# Shaping a minibinder for an oomycete cardiolipin hydrolase

The target is a mitochondrial cardiolipin hydrolase from Oomycota, possibly a single domain of the protein. Its binding site spans helices, strands and loops, with nonpolar patches among charged side chains. The binder has 70 residues and three helices.

Target sequence: MGNCIRTDATQIGSGDSFVDVLFFPDPGMPCRKFHSGEGCTRKNCKSIHDQGSSLLTFLSYLKSARKTMDICVFTITCDEIADAVLDAHERGVKVRVITDDGQAKGKGSDIQKFIDAGIPTRDDNARTYMHNKFCIIDKTILMNGSFNWSRQAVVGNDENLVIHKGGPIIGRFDEHFENLWKKYEQ

Starting binder sequence: QEAPDEAEYEAAKEEFKKAIREKARKSPGDKAASERYKKLEKSTTADMKYFFRQGRPFLPFIFLLESLLQ

Folding the sequences together gives this model.
């Protein structure tokens, strides 16, 4: 039983690189107008206003990107997340995307939106799935876990996403991303 | 890090706005950059309000601020 068990004498989660952990599902999707500051005018809005949202926390980390965003995620179909990625690209963040070759490409898909925007996007062409779900921001922040970037994962699945800043783990994931990027060049 | 109280929230909000506006000021005549900074300020300010209401630490904003000050 390693250092993963919390006790009164030991605190897990405050190590060299640990920042936070997010758990899903959320109780619902966040209301765009409420959380943008515009104000929601819907009666009986079915989106969340004051409840906790791991998705909003996750999006806040994507918004923090200033230089680079390296995405290696099996499924990318959540429009809200794709919009945050596109917004980063528009801010001048150098975005790269690795996803699974089984992802639907075509009119309206989030992957096609990335391609149309000029975001370098590669997929695997192998017998095994590229099943990673991680993102490296500015070569310093790592978000990694079970969380696919899909609406199902946000509101329907039990997921975790661990957030790290700094430490040797960043270099290990950066090297892995670069290896996959090169592997999928063709 | 601990969730901010109201005074800490207001101070963090002002520090963030100052940093973004400084970046925009150093890009005179670049309308695209100015619009990007205005959009970033608006969205981040809304997110900070949400985190404050939820009692959440301001970690993503601290990271963004650090990046802006480079």

All structures and changes in binding described here are computed predictions, unconfirmed by measurement. Residues belong to the binder unless labelled as the target's.

Initially, helix 2 runs from target Glu90 and Asp87 past Lys63 to His35 and Asp50, while helix 3 covers target Val19, Tyr61, Ile141 and Arg66. Each step is built on and compared with the current lead, the best design so far.

## Step 1: Helix 2

Were the binder to take on p.Arg36Trp, the predicted result would be a large loss of binding. Arg36 packs on target Glu90 and hydrogen-bonds to its backbone, whereas the variant cannot be placed reliably. A bulky, rigid indole may fit poorly against this polar surface. The starting design remains the current lead.

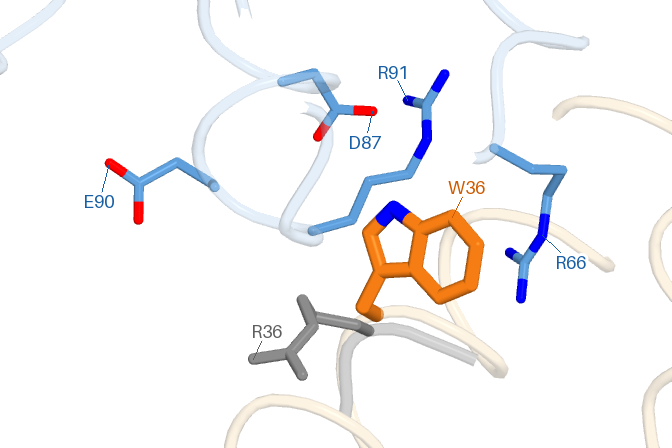
The p.Arg36Trp mutation near target Glu90 and Arg91, with the old side chain gray, the new one orange and target residues blue. Throughout, dashed lines are the polar contacts of just the one model drawn; some don't hold up in repeat predictions, and the text doesn't count them.

## Step 2: Helix 2

Introducing p.Ala32Lys/p.Ala46Val increases predicted affinity. Position 32 makes no lasting contact as either residue. Val46 packs on target His35 as alanine did, and its branched side chain may cover the ring better, although the two effects cannot be separated. Both mutations enter the current lead.

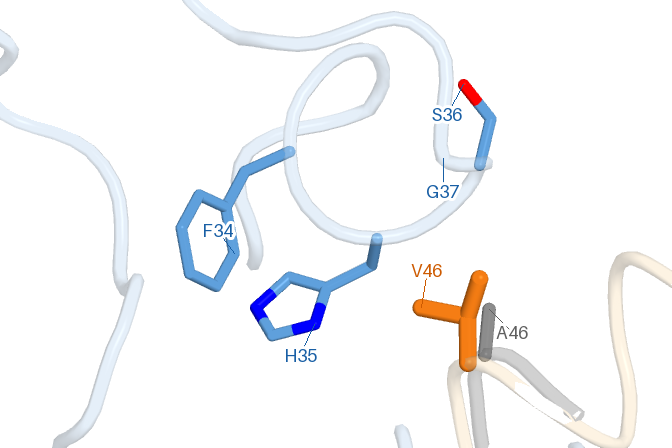
The p.Ala46Val mutation beside target His35.

## Step 3: Helices 2 and 3

If p.Tyr37Ser/p.Glu66Val/p.Leu68Ser is introduced, the computed verdict is severe impairment. In the current lead, Tyr37 hydrogen-bonds to target Arg66, Leu68 packs on that arginine, and Glu66 forms a salt bridge with target Lys165. Serine has little reach and valine no charge, which may explain why no convincing complex emerges. The set is discarded.

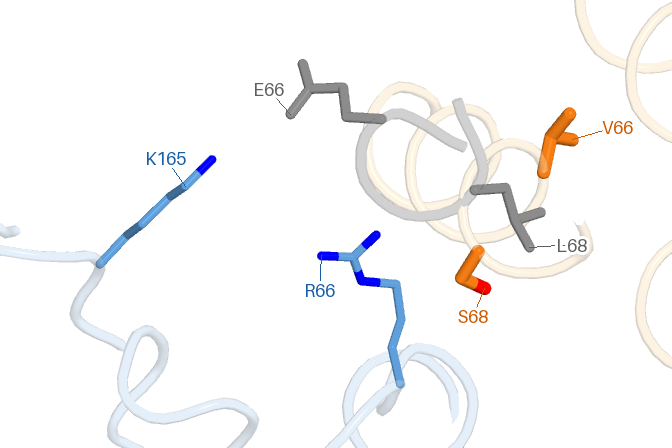
The p.Leu68Ser/p.Glu66Val mutations near target Arg66 and Lys165.

## Step 4: Helices 1 and 3

With p.Lys23Gln/p.Leu59Lys/p.Leu64Phe/p.Leu68Phe, the expected result is much weaker binding. Glutamine would remove a like charge near target Arg66, but lysine puts a charge where Leu59 grazes target Val19 and Tyr61. Phenylalanines may also crowd target Ser64 and Arg66, where the leucines pack. The variant's placement is uncertain, and none of its mutations is kept.

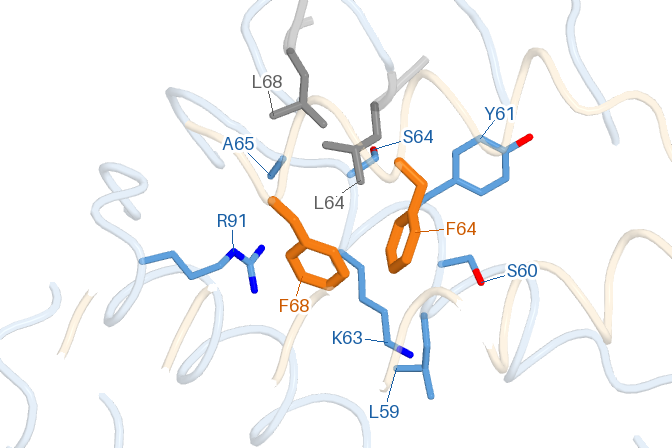
The p.Leu64Phe/p.Leu68Phe mutations near target Lys63 and Ser64, with the variant laid onto the earlier pose.

## Step 5: Helix 1

Introducing p.Ala11Lys raises predicted affinity. Neither residue touches the target steadily, yet the binder shifts. Ser43 now packs on target Ser36, and Tyr50 packs on target Phe34 and hydrogen-bonds to the target His49 backbone. Arg36 releases target Glu90, and Tyr37 loses its bond to target Arg66. The contacts do not reveal how Lys11 brings this about. The variant becomes the current lead.

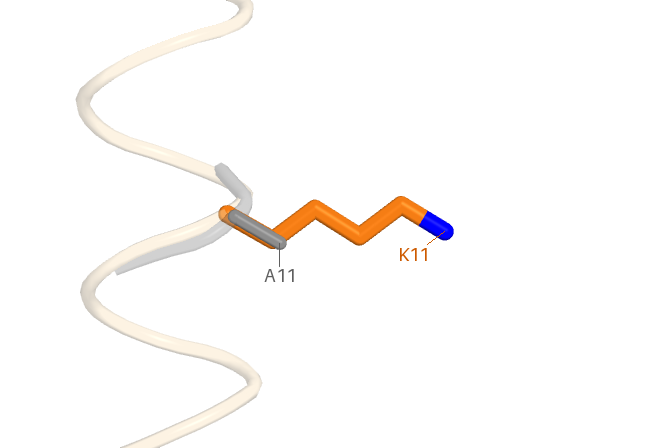
The p.Ala11Lys mutation, with the old binder laid onto the new pose and no target residue close enough to draw.

## Step 6: Helices 2 and 3

If p.Ser43Glu/p.Leu59Thr/p.Ser67Ala is introduced, the predicted verdict is impairment. Glu43 adds a salt bridge with target Lys63, and Ala67 still packs on target Arg66. However, where Leu59 covers target Val19, Tyr61, Ile141 and Lys165, the smaller threonine retains only Tyr61. Tyr50 also trades target Phe34, His35 and His49 for Gln51 and Ser53. In this setting the lost packing may outweigh the new ion pair, and the current lead stands.

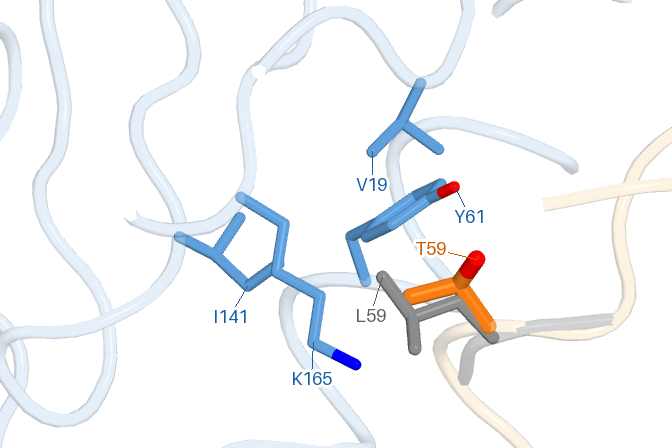
The p.Leu59Thr mutation beside target Val19, Tyr61, Ile141 and Lys165.

## Step 7: The amino terminus and helix 2

Were the binder to acquire p.Glu2Arg/p.Ala33Gly/p.Ser43Asn, modelled binding would fall sharply. Positions 2 and 33 stay clear of the target, and Asn43 loses serine's packing on target Ser36. The binder moves, drawing Tyr50 off target Phe34 and His49 and bringing Lys23 near the like-charged target Arg66. Glycine may additionally loosen helix 2. These mutations are dropped.

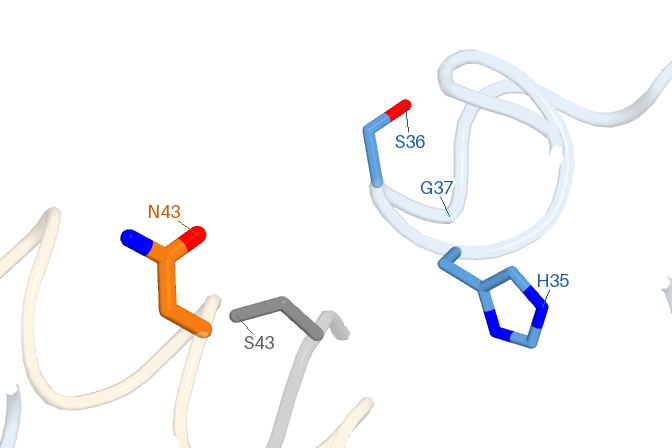
The p.Ser43Asn mutation near target Ser36.

## Step 8: Helix 2 and loop positions

Introducing p.Glu2Asp/p.Lys42Ile/p.Phe51Trp/p.Pro57Leu greatly lowers predicted affinity. Glu2 has no stable contact, but Lys42 rests on target Gly37, Phe51 on target Thr57 and Ser60, and Pro57 on target Val19 and Asp20. No dependable pose is found for the variant. Tryptophan may overfill its site, and removing proline may relax the loop before helix 3. The current lead is unchanged.

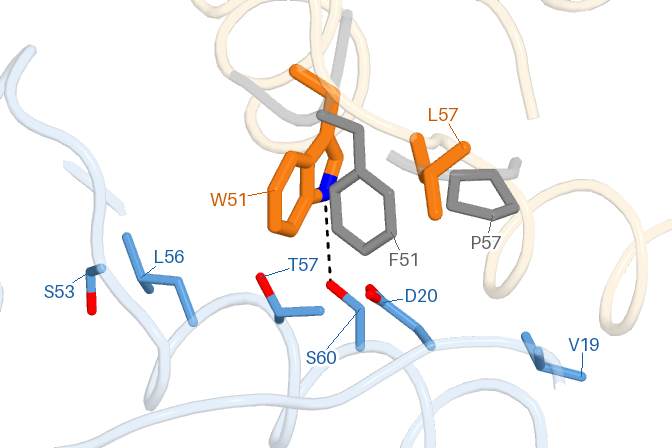
The p.Phe51Trp/p.Pro57Leu mutations near target Val19, Asp20, Thr57 and Ser60.

## Step 9: Helices 2 and 3

If p.Tyr50Ser/p.Leu59Ile/p.Phe63Asp is introduced, the expected verdict is heavy impairment. Tyr50 lies across target Phe34, His35 and the Asp50–Gly52 loop, a span serine cannot cover. Isoleucine reshapes the contact around target Val19 and Tyr61, while aspartate puts a charge where Phe63 meets target Ser64 and Ile141. Losing both aromatic rings plausibly explains the lack of a well-defined complex. The variant is set aside.

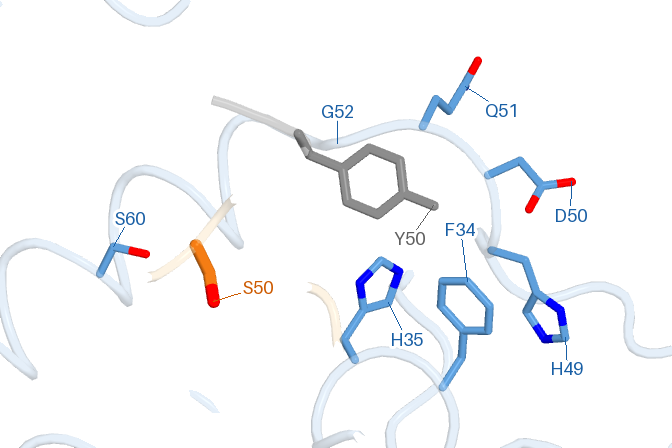
The p.Tyr50Ser mutation near target Phe34, His35 and Asp50, with the variant laid onto the earlier pose.

## Step 10: Helices 2 and 3

With p.Lys42Arg/p.Leu59His/p.Phe63Ala/p.Glu66Leu, the computed result is far weaker binding. Arginine preserves the charge beside target Gly37, and Glu66 only brushes target Arg66 in the current lead. More suspect are the polar histidine and small alanine replacing Leu59 and Phe63, which both pack on target Ile141. With no trustworthy pose, this remains an inference. Nothing is carried forward.

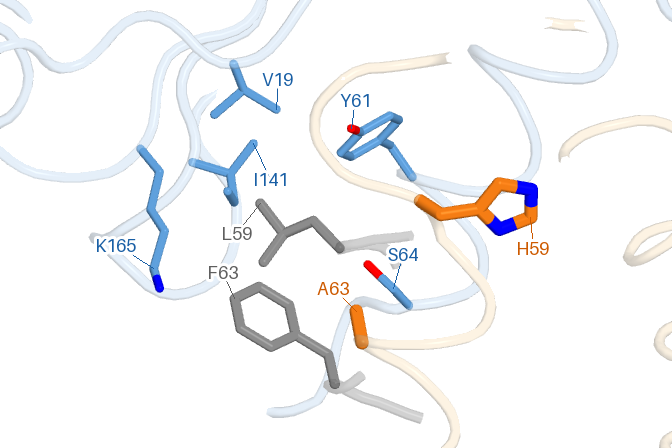
The p.Leu59His/p.Phe63Ala mutations near target Val19, Tyr61 and Ile141, with the variant laid onto the earlier pose.

## Step 11: Helix 2

Introducing p.Tyr37Phe/p.Gln54Asn strongly decreases predicted affinity and leaves the binder's position unresolved. Tyr37, which loses only its hydroxyl, has no steady target contact in the current lead. Gln54 packs on target Gly52, which the shorter asparagine might not reach. These contacts hardly explain so large an effect. The pair is not retained.

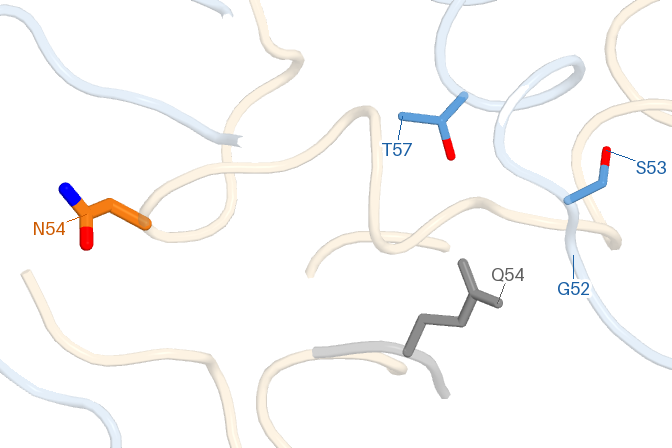
The p.Gln54Asn mutation near target Gly52, with the variant laid onto the earlier pose.

## Step 12: Helices 2 and 3

If p.Ala33Arg/p.Arg36Ala/p.Leu59Thr is introduced, the predicted verdict is improvement. Positions 33 and 36, previously free, now engage: Arg33 packs on target Arg91, and Ala36 on target Glu90 and Arg91. As the binder shifts, Tyr37 also reaches target Arg91 and Lys39 packs on target Asp87. A small residue at 36 may let the helix settle closer.

The costs are that Thr59 only skims target Val19 and Tyr61, Lys42 leaves target Gly37, Tyr50 leaves target Phe34 and His49, and Lys23 approaches target Arg66. All three mutations join the current lead.

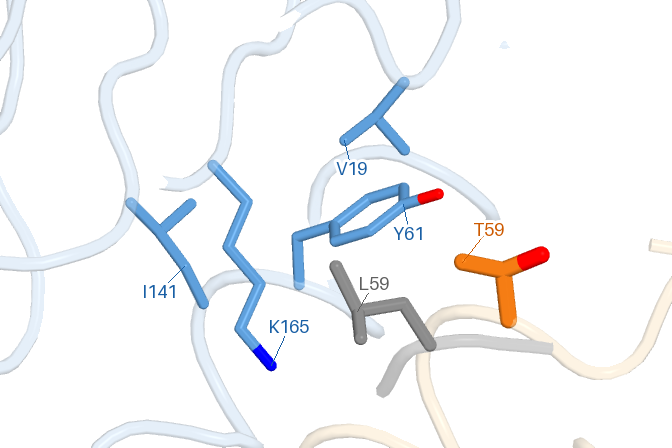
The p.Leu59Thr mutation near target Val19 and Tyr61.

## Step 13: Helix 2 and its flanking loops

Were the binder to take on p.Asp30Asn/p.Ser43Glu/p.Asp47Leu/p.Gly55Lys, the expected result would be better binding. The salt bridge to target Lys63 passes from Asp47 to Glu43, although the glutamate lies near the like-charged target Asp87. Leu47 packs on target Leu56 and Lys63, so the pair may add nonpolar contact while preserving an ion pair. Lys42 regains target Gly37, and positions 30 and 55 remain free. This variant is now the current lead.

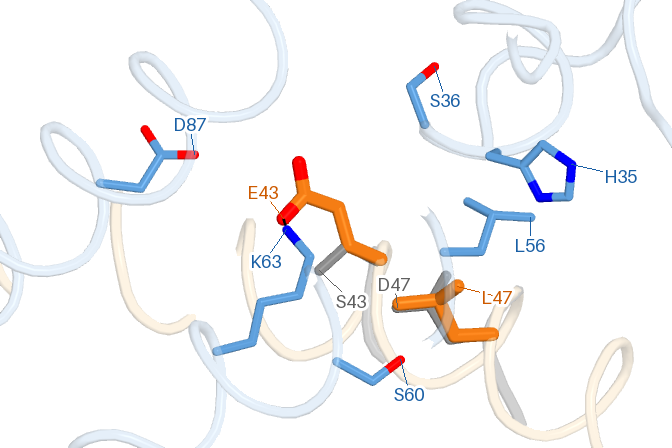
The p.Ser43Glu/p.Asp47Leu mutations beside target Leu56, Lys63 and Asp87.

## Step 14: Helix 2

Introducing p.Lys39Met/p.Lys42Glu/p.Phe51Ala greatly reduces predicted affinity. Met39 still packs on target Asp87 but cannot form lysine's salt bridge. Glu42 gives up target Gly37 and scarcely reaches target Ser36, while Ala51 loses the ring's packing on target Thr57 and Ser60. A new backbone hydrogen bond from Ser67 to target Arg66 apparently cannot compensate. The set is rejected.

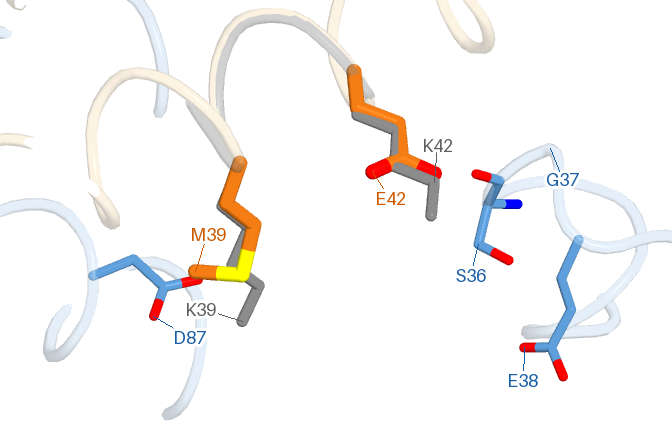
The p.Lys42Glu/p.Lys39Met mutations near target Ser36, Gly37 and Asp87.

## Step 15: Helix 2

If p.Ala36Gln/p.Lys39Tyr is introduced, the modelled verdict is impairment. Gln36 extends alanine's packing on target Glu90 and Arg91 to Asp87. Lys32 gains a salt bridge with target Glu90, and Phe61 meets target Ser60. Tyr39, however, only grazes target Asp87, and losing lysine's salt bridge there is a plausible cause. The current lead stays.

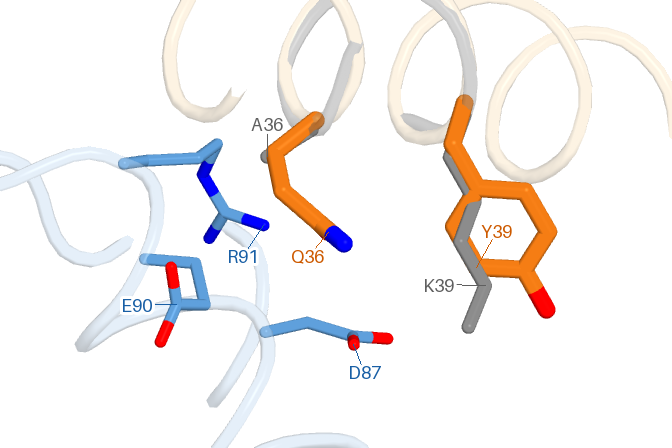
The p.Ala36Gln/p.Lys39Tyr mutations beside target Asp87, Glu90 and Arg91.

## Step 16: Helix 2

Were the binder to take on p.Lys39Arg, predicted binding would be about the same. Arginine keeps the salt bridge to target Asp87 without lysine's packing, suggesting that positive charge matters more here than exact shape. The current lead keeps Lys39.

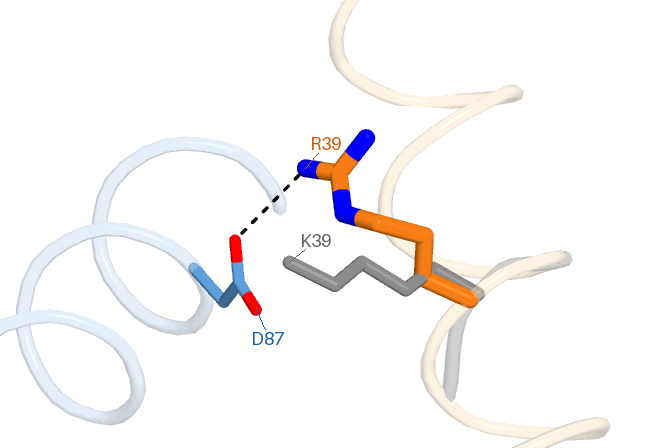
The p.Lys39Arg mutation facing target Asp87.

## Step 17: Helix 1, the following loop and helix 3

Introducing p.Ala12Leu/p.Pro28Ala/p.Ser67Ala increases computed affinity. Ala67 keeps serine's packing on target Arg66 and adds a hydrogen bond through its backbone. Phe61 gains target Ser60, while Tyr50 stops packing on target Gln51. Alanine may steady the end of helix 3, though positions 12 and 28, neither in steady contact, could contribute indirectly. All three pass into the current lead.

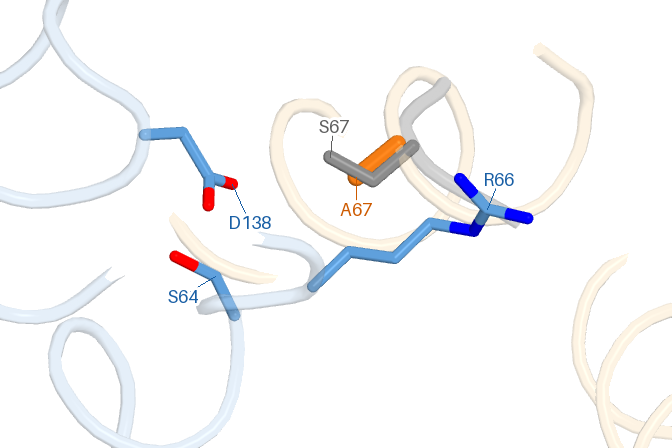
The p.Ser67Ala mutation near target Arg66.

## Step 18: Helices 2 and 3

If p.Lys39Ile/p.Leu47Ala/p.Glu66Tyr is introduced, the predicted verdict is severe impairment. Uncharged residues replace the partners of target Asp87 and Lys165, and alanine shortens the side chain that packs on target Leu56 and Lys63. Any of these changes could explain why the variant has no credible placement. It is not adopted.

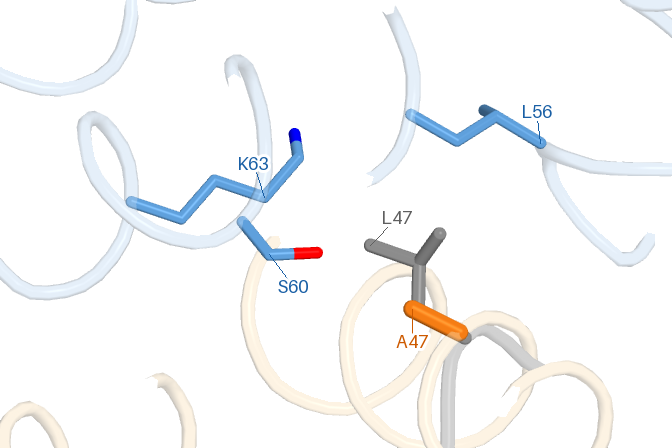
The p.Leu47Ala mutation near target Leu56 and Lys63, with the variant laid onto the earlier pose.

## The resulting design

The best design comes from step 17 and combines the mutations of steps 2, 5, 12, 13 and 17. It is predicted to bind far better than the starting design, with a confidently modelled interface.

Final binder sequence: QEAPDEAEYEKLKEEFKKAIREKARKSAGNKKRSEAYKKLEKETTVLMKYFFRQKRPFTPFIFLLEALLQ

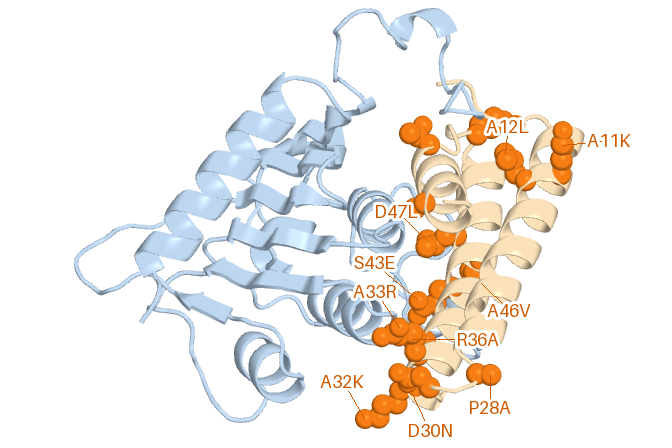
The whole final complex, with the target pale blue, the binder pale orange and side chains that differ from the start as orange spheres.

## What this target asks of a binder

The predictions favor an aromatic and aliphatic core: Tyr50 against target His35 and the Asp50–Ser53 loop, Phe51 on target Thr57 and Ser60, and Phe63 on target Val19, Tyr61 and Ile141. Val46, Leu47, Pro60 and Leu64 extend this packing.

Around the core, they favor complementary charges: lysine or arginine at 39 for target Asp87, Glu43 for target Lys63, Arg53 for target Asp50, and Glu66 for target Lys165. Gln54 supplies a hydrogen bond to the target Asp50 backbone. Alanine fits at 36, with Arg33 and Tyr37 packing on target Arg91, and at 67 beside target Arg66. Lys11 helps predicted binding without direct contact.

The predictions disfavor tryptophan at 36, and sets that strip the rings from 50, 51 or 63, neutralize 39 or 66, or enlarge 64 and 68. Most of these preferences rest on grouped mutations, and context matters: Glu43, Thr59 and Ala67 lower predicted binding together in step 6, yet each later enters the current lead with different partners.